Interviewer: The target is a glutaredoxin domain-containing protein from Populus.

Target sequence: MDVVNAMIQEKPVVIFTKSSCCMSHSIESLIRGFGANPTIYQLDQLPNGHQIERALVQLGFRQSVPVVFVGQKLVGNERQVMSLHVKNQLVPLLIQAAENDKSNRSEPLNATSYPDRITLFANY

Starting minibinder: SKYKFRRRQIRKFLRMFINLAREVLFGEEEDDDDDDDDDEDDEDIRERRRILRRLLRKSPKLRRLFLFMARVFRRHLRYVIRNQ

In silico complex, binder last:
Amino acid sequence: MDVVNAMIQEKPVVIFTKSSCCMSHSIESLIRGFGANPTIYQLDQLPNGHQIERALVQLGFRQSVPVVFVGQKLVGNERQVMSLHVKNQLVPLLIQAAENDKSNRSEPLNATSYPDRITLFANY
Amino acid sequence: SKYKFRRRQIRKFLRMFINLAREVLFGEEEDDDDDDDDDEDDEDIRERRRILRRLLRKSPKLRRLFLFMARVFRRHLRYVIRNQ
Repeated sequence: MDVVNAMIQEKPVVIFTKSSCCMSHSIESLIRGFGANPTIYQLDQLPNGHQIERALVQLGFRQSVPVVFVGQKLVGNERQVMSLHVKNQLVPLLIQAAENDKSNRSEPLNATSYPDRITLFANY
Repeated sequence: SKYKFRRRQIRKFLRMFINLAREVLFGEEEDDDDDDDDDEDDEDIRERRRILRRLLRKSPKLRRLFLFMARVFRRHLRYVIRNQ
């Protein structure tokens, strides 16, 4: 519990994944396409990866990866992320998470350019 | 086998996208488990593609999202298989 909470603090978007997970790369690409900068933790590359996995299971997330947090709140896997996107809810959530992160605003999202993201999405 | 792994991943991708499309188009929330892996032949994949093709005709936004996600998915699937 404490390890996951520490890893998501002060990070607007966090993705827990494994290097063998194809869908995680697609989700990462989608989120980066909206101008967000997700923090990626590849659990199979971390010495404490098994501890982190156990903590994620204890949060009630039984599917292994990807596990996506936005604004320190669990969104879910790729289906929940894409569902938010199709419902026009993902970009506002990403913007809100970036605005609430006062301690680490090295690359703020461009809020004025995100409401019309059909053009940016078409380039992927 | 790597061929069986590849087909399973493609089938899961298509199923996930079909469920997403049904949710968006018809408001259906399918709570399907991932326990549908006993039938992994090519006919199952072709059937899922036919279903998805019909659904994507109803929404250009879903079609564009699918094309993007599928392209990235295929690229990384090749990488994963190569490094197993």

Designer: All structures and binding outcomes here come from computed models of the complex, not from measurement.

Interviewer: Is the interaction likely to be reinforced by L20D with R71K?

Designer: No, likely badly undermined. In the starting binder, Leu20 rests on the target's Met82 and Ser83, and Arg71 on its Tyr124. The variant has no reliable predicted placement. Burying a charged aspartate against methionine seems costlier than exchanging two positive residues, though the mutations come together.

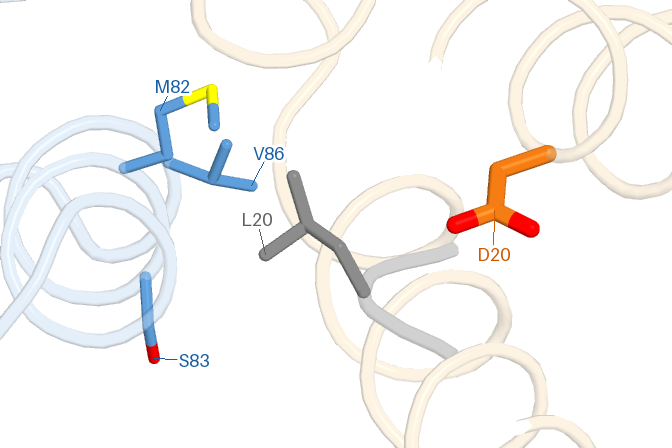
L20D laid onto the starting pose near target Met82, Ser83 and Val86, with the old side chain gray, the new one orange and target residues blue. Dashes in these pictures mark polar contacts in a single prediction; the text counts only contacts that most of the models share.

Interviewer: Would a variant with L62M and R71E lose grip?

Designer: No, its predicted grip stays about the same. Methionine takes over leucine's hydrophobic contact with target Val86. Glu71 gives up the contact with target Tyr124, which therefore looks dispensable.

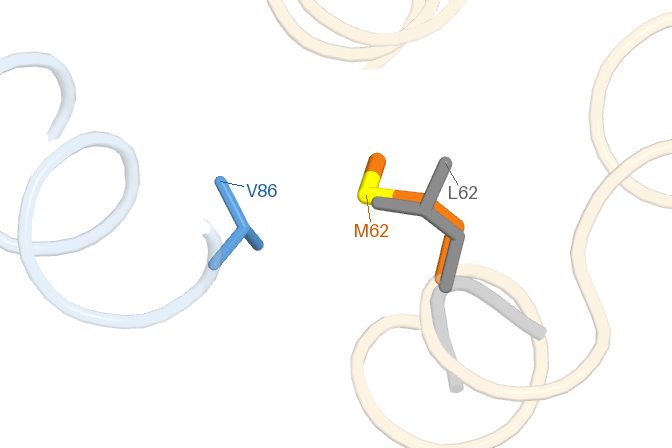
L62M beside target Val86.

Interviewer: Do R71M and F73K make a better or a worse binder?

Designer: A worse one, by prediction. Met71 trades target Tyr124 for Phe121. In the binder's third helix, Phe73 lies against target Cys22 and Met23, with a backbone hydrogen bond to Ser26, whereas Lys73 only grazes Cys22 and Ser26. Since position 71 tolerates even charge reversal, I suspect the loss of the ring.

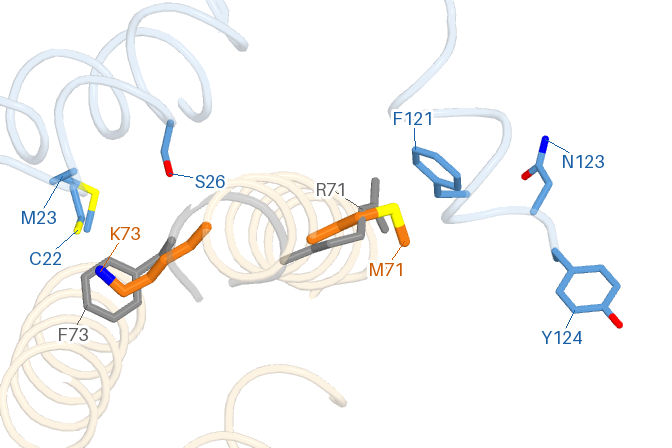
F73K and R71M with target Cys22, Met23, Ser26, Phe121 and Tyr124.

Interviewer: Would L62M with F68D tighten or loosen the grip?

Designer: Neither, likely. Met62 again meets target Val86. Asp68 abandons phenylalanine's contacts with target Ser29, Leu30, Phe121 and Tyr124, so that broad patch apparently contributes less than its size suggests.

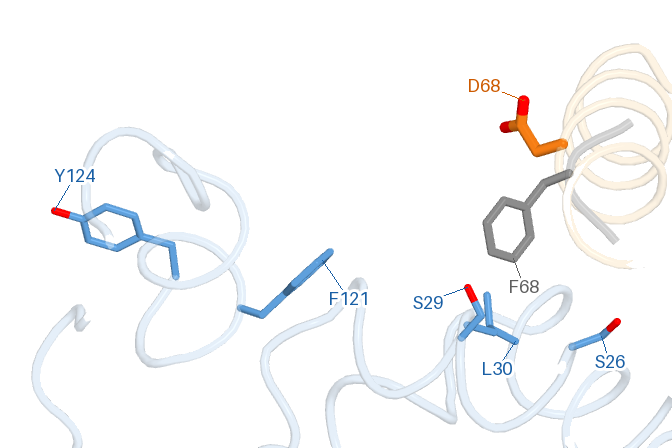
F68D near target Ser29, Leu30, Phe121 and Tyr124.

Interviewer: Are L65F and V72W likely to reinforce the interaction?

Designer: No, they likely leave it as is. Leu65 touches target His85 and Phe121, while the larger Phe65 reaches Leu30, Met82, His85, Val86 and Tyr124. Trp72 keeps valine's partners, target Ser26 and Ser29. Both sites accept bulk, but binder Leu62 loses target Val86, perhaps offsetting any gain.

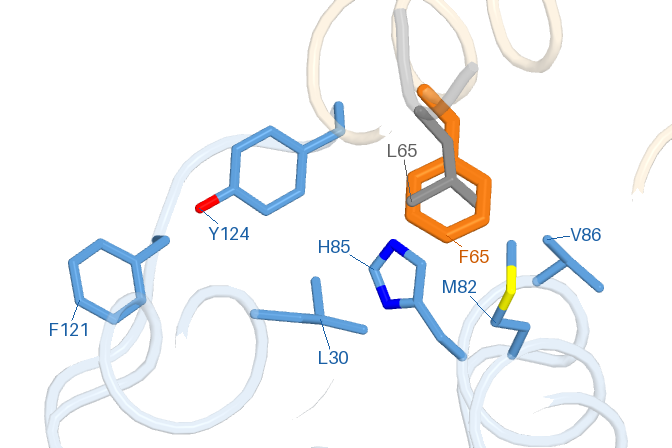
L65F among target Leu30, Met82, His85, Val86, Phe121 and Tyr124.

Interviewer: Would the binder lose grip with F13K and L65Q?

Designer: Yes, its predicted grip loosens sharply, and the model finds no convincing way to seat it. Phe13, in the first helix, ordinarily covers target Met23, and Leu65 meets target His85 and Phe121. Both hydrophobic side chains turn polar, and either change could be responsible.

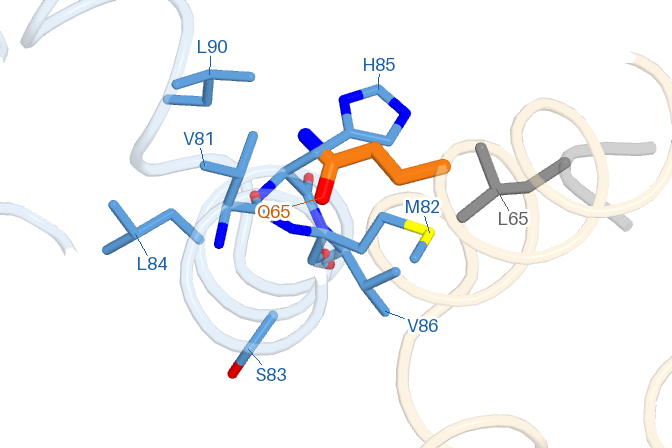
L65Q laid onto the starting pose near target Met82, His85 and Val86.

Interviewer: Is the binder better or worse with E40D and R63F?

Designer: Neither; it is predicted to stay comparable. Position 40 is in the binder's acidic loop and position 63 in its third helix. Neither engages the target steadily before or after, so the starting design remains the current lead.

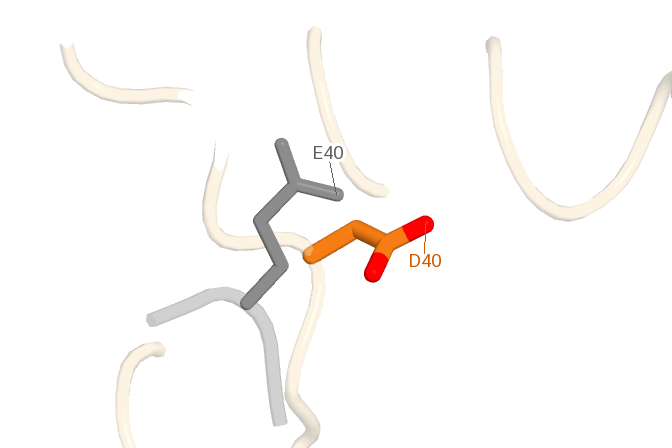
E40D, with no target residue close enough to be drawn.

Interviewer: Do Q9E and N19R tighten or loosen the grip?

Designer: They are predicted to tighten it, and this variant becomes the current lead. Position 9 has no steady target contact either way, and Arg19 merely brushes target Arg79, which Asn19 rests against. The mutated residues' contacts don't explain the gain. Binder Leu20 now reaches target Arg79 and binder Leu65 reaches target Leu30, so the helices may seat more snugly.

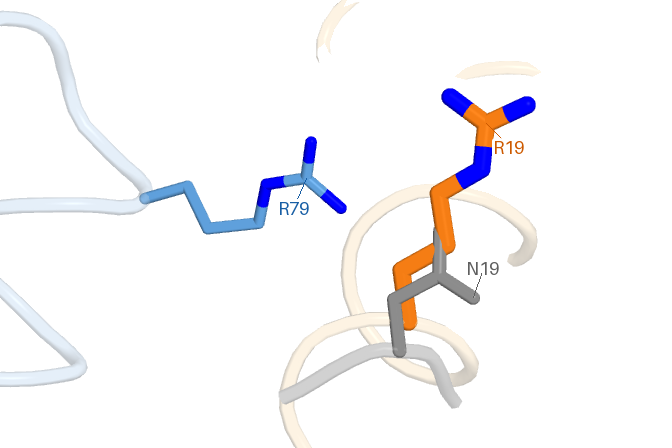
N19R beside target Arg79.

Interviewer: On that lead, are E23Q and V24I likely to reinforce the interaction?

Designer: No, they likely leave it unchanged. Glu23 hydrogen-bonds to target Ser83 and forms a salt bridge with Lys87. Neutral Gln23 loses the bridge but bonds to Arg79 and Ser83. Ile24 extends valine's contact with target Val86 to Lys87, and binder Asp33 pairs with target Arg62. These exchanges may cancel out.

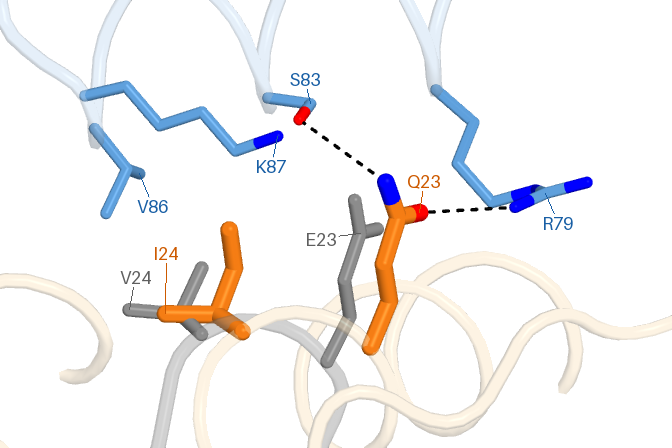
E23Q and V24I with target Arg79, Ser83, Val86 and Lys87.

Interviewer: Would F68R with V72P cost the binder grip?

Designer: Yes, a great deal in the prediction. Arg68 moves from target Ser29 and Leu30 to Leu30 and Phe34, while Pro72 loses Ser29 and scarcely reaches Ser26. The binder shifts, and its Glu23 lets go of target Ser83 and Lys87. Proline lacks the backbone hydrogen a helix needs, making it my main suspect, though arginine may contribute.

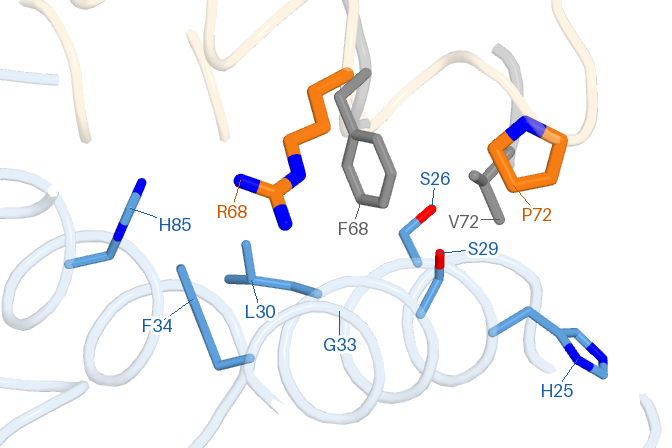
F68R and V72P near target Ser26, Ser29, Leu30 and Phe34.

Interviewer: Do L65R and F73R give a better or a worse binder?

Designer: A far worse one is predicted, with no dependable docking arrangement. In the current lead, Leu65 nestles against target Leu30, Met82 and His85, and Phe73 against target Cys22 and Met23. Both patches are largely nonpolar and probably compensate poorly for the water that arginine must shed.

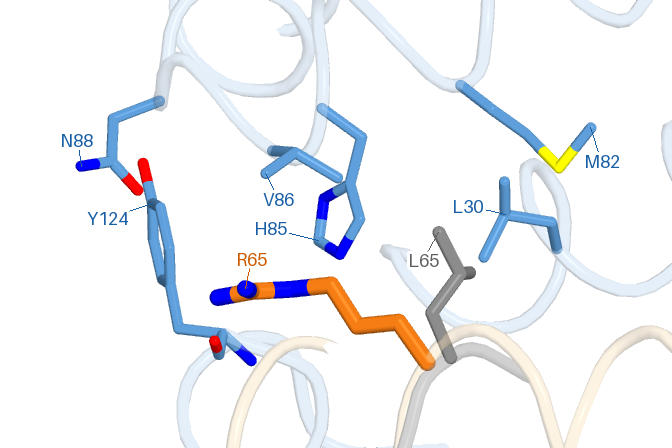
L65R laid onto the current lead's pose near target Leu30, Met82 and His85.

Interviewer: Would F13T with F73E tighten or loosen the grip?

Designer: Loosen it greatly, the models suggest. Both phenylalanines cover target Met23, and neither replacement does. Thr13 has no steady partner, although Glu73 still touches target Cys22 and hydrogen-bonds to Ser26. Binder Glu23 also loses its salt bridge. Polar contacts seem a poor substitute for aromatic cover here.

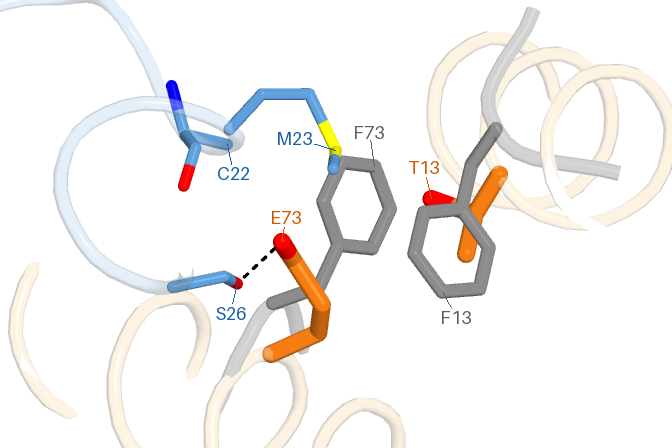
F73E and F13T around target Cys22, Met23 and Ser26.

Interviewer: Are L20Q and E30Y likely to reinforce the interaction?

Designer: No, they likely undermine it severely. Leu20 fits against target Arg79, Met82 and Ser83. Gln20 keeps Met82 and hydrogen-bonds to the backbone of the other two, but binder Lys61 and Leu62 leave target Val86. In the loop, Tyr30 loses only glutamate's faint touch on target Arg79, so I suspect position 20.

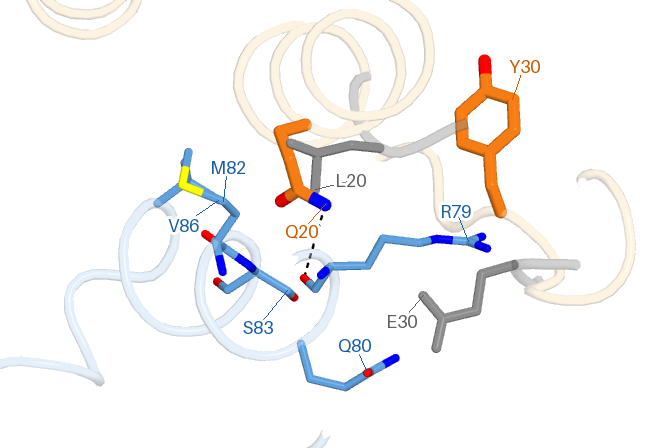
L20Q and E30Y near target Arg79, Met82, Ser83 and Val86.

Interviewer: Would a variant with E30N and D31E lose grip?

Designer: No, its modelled grip is about the same. Both original loop residues only skim target Arg79, and neither replacement holds a contact. Glu30 appears expendable, which supports that suspicion about position 20.

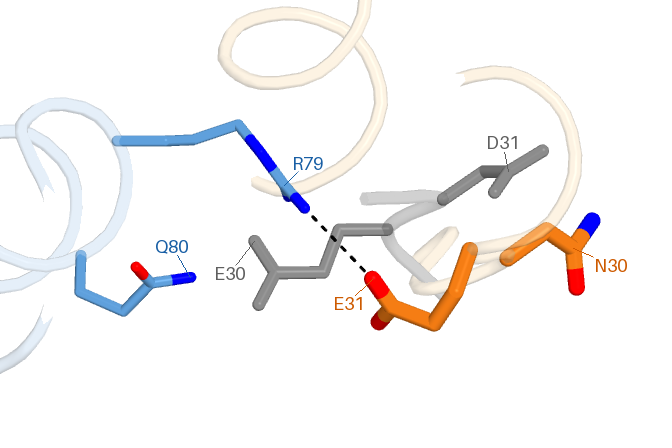
E30N and D31E near target Arg79 and Gln80.

Interviewer: Is L20Q with M69L a better or a worse binder?

Designer: Much worse, as predicted. Gln20 touches target Met82 and Ser83, bonding to the latter's backbone. Leu69 keeps methionine's contacts with target Ser26 and Met82 but misses Ile27 and Leu30. As in the other L20Q variant, binder Lys61 loses target Val86 and Asn88. That repetition implicates glutamine, without clearing M69L.

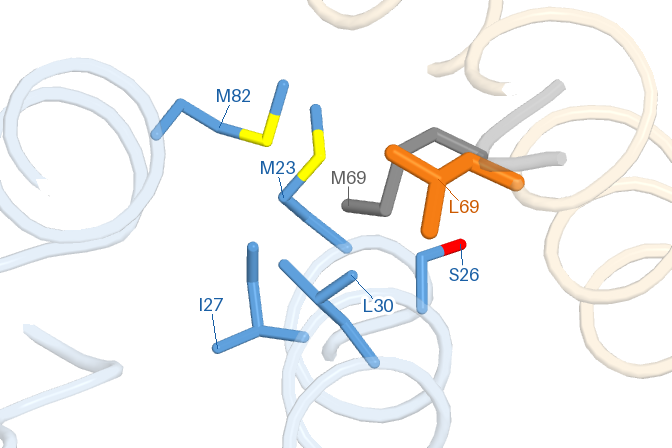
M69L among target Ser26, Ile27, Leu30 and Met82.

Interviewer: Do F68A and V72E tighten or loosen the grip?

Designer: Neither, likely. Little Ala68 cannot reach target Ser29 and Leu30. Glu72 retains valine's contacts with target Ser26 and Ser29 and adds a hydrogen bond to Ser29. Those serines plausibly suit a polar neighbour, and the ring at 68 again looks optional.

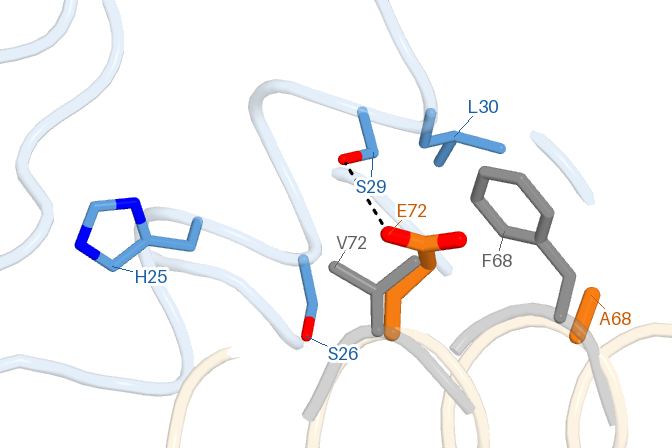
V72E and F68A with target Ser26, Ser29 and Leu30.

Interviewer: Are M16I and H76R likely to reinforce the interaction?

Designer: Yes, likely reinforced, and this variant becomes the current lead. Ile16 keeps methionine's contact with target Met23 and exchanges Arg79 and Met82 for Glu78. Arg76 preserves histidine's packing against target Cys22 and His25 and its hydrogen bond to His25, and also bonds to the backbone of Ser19. Binder Phe73 loses target Met23. Arginine's longer reach may help, but the mutations' effects can't be separated.

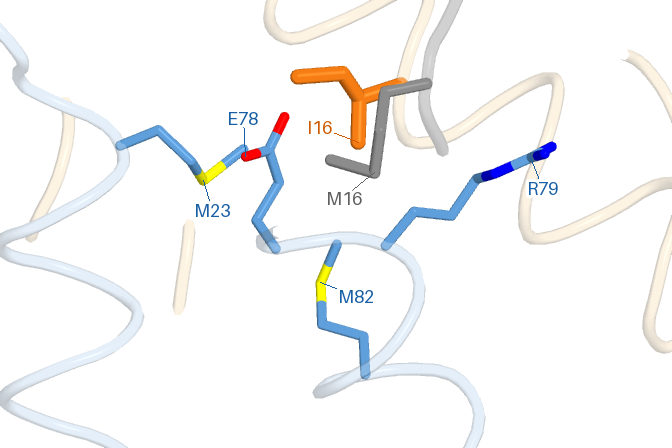
M16I near target Met23, Glu78, Arg79 and Met82.

Interviewer: Would that lead lose grip with F68V and M69Q?

Designer: No, its predicted grip stays about level. Val68 leaves target Ser29 and Leu30. Gln69 touches and hydrogen-bonds to target Ser26, but gives up methionine's contacts with Ile27, Leu30 and Met82. The contacts don't explain why that costs so little.

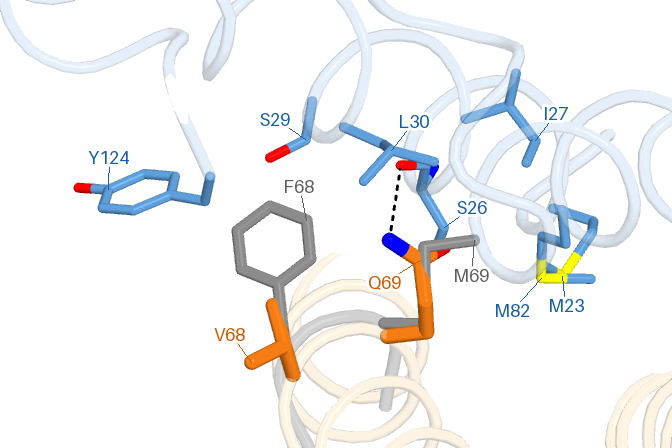
M69Q and F68V near target Ser26, Ile27, Ser29, Leu30 and Met82.

Interviewer: Which design comes out best overall?

Designer: The one carrying Q9E, M16I, N19R and H76R. It is predicted to bind far better than the start, with a confidently modelled interface.

Final sequence: SKYKFRRREIRKFLRIFIRLAREVLFGEEEDDDDDDDDDEDDEDIRERRRILRRLLRKSPKLRRLFLFMARVFRRRLRYVIRNQ

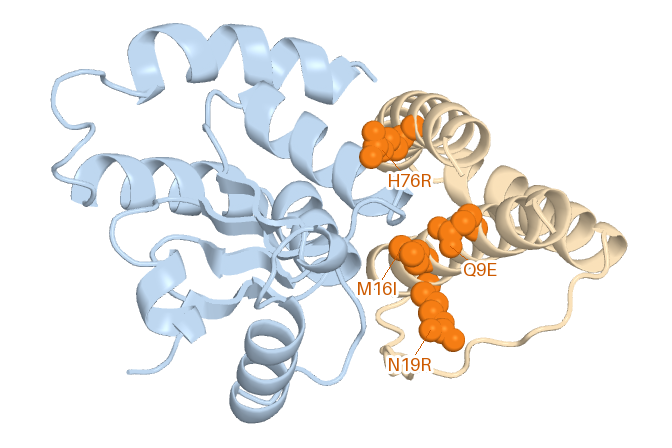
The final complex, with the target pale blue, the binder pale orange and the side chains that differ from the start as orange spheres.

Interviewer: What does this target want from a binder?

Designer: The predictions favor hydrophobic cover on two patches, supplied by the binder's first and third helices. On one, binder Phe13 and Ile16 cover target Met23, while binder Phe73 meets target Cys22. On the other, binder Leu20 sits against target Met82 and Ser83, and leucine or phenylalanine at 65 against target Leu30, Met82 and His85.

Around these, they favor hydrogen-bonding side chains: glutamate or glutamine at binder position 23 for target Ser83, lysine at 61 for target Asn88, and arginine at 76 for target Ser19 and His25. Glu9 with Arg19, and Ile16 with Arg76, are supported only as pairs. Binder positions 68 and 71 and the loop sites tried allow considerable freedom, and 72 accepts tryptophan or glutamate.

They argue against polar or charged residues at binder positions 13, 20, 65 and 73, and against proline at 72, although each of those changes comes with a second mutation. Extra hydrogen bonds do not appear to make up for losing those hydrophobic side chains.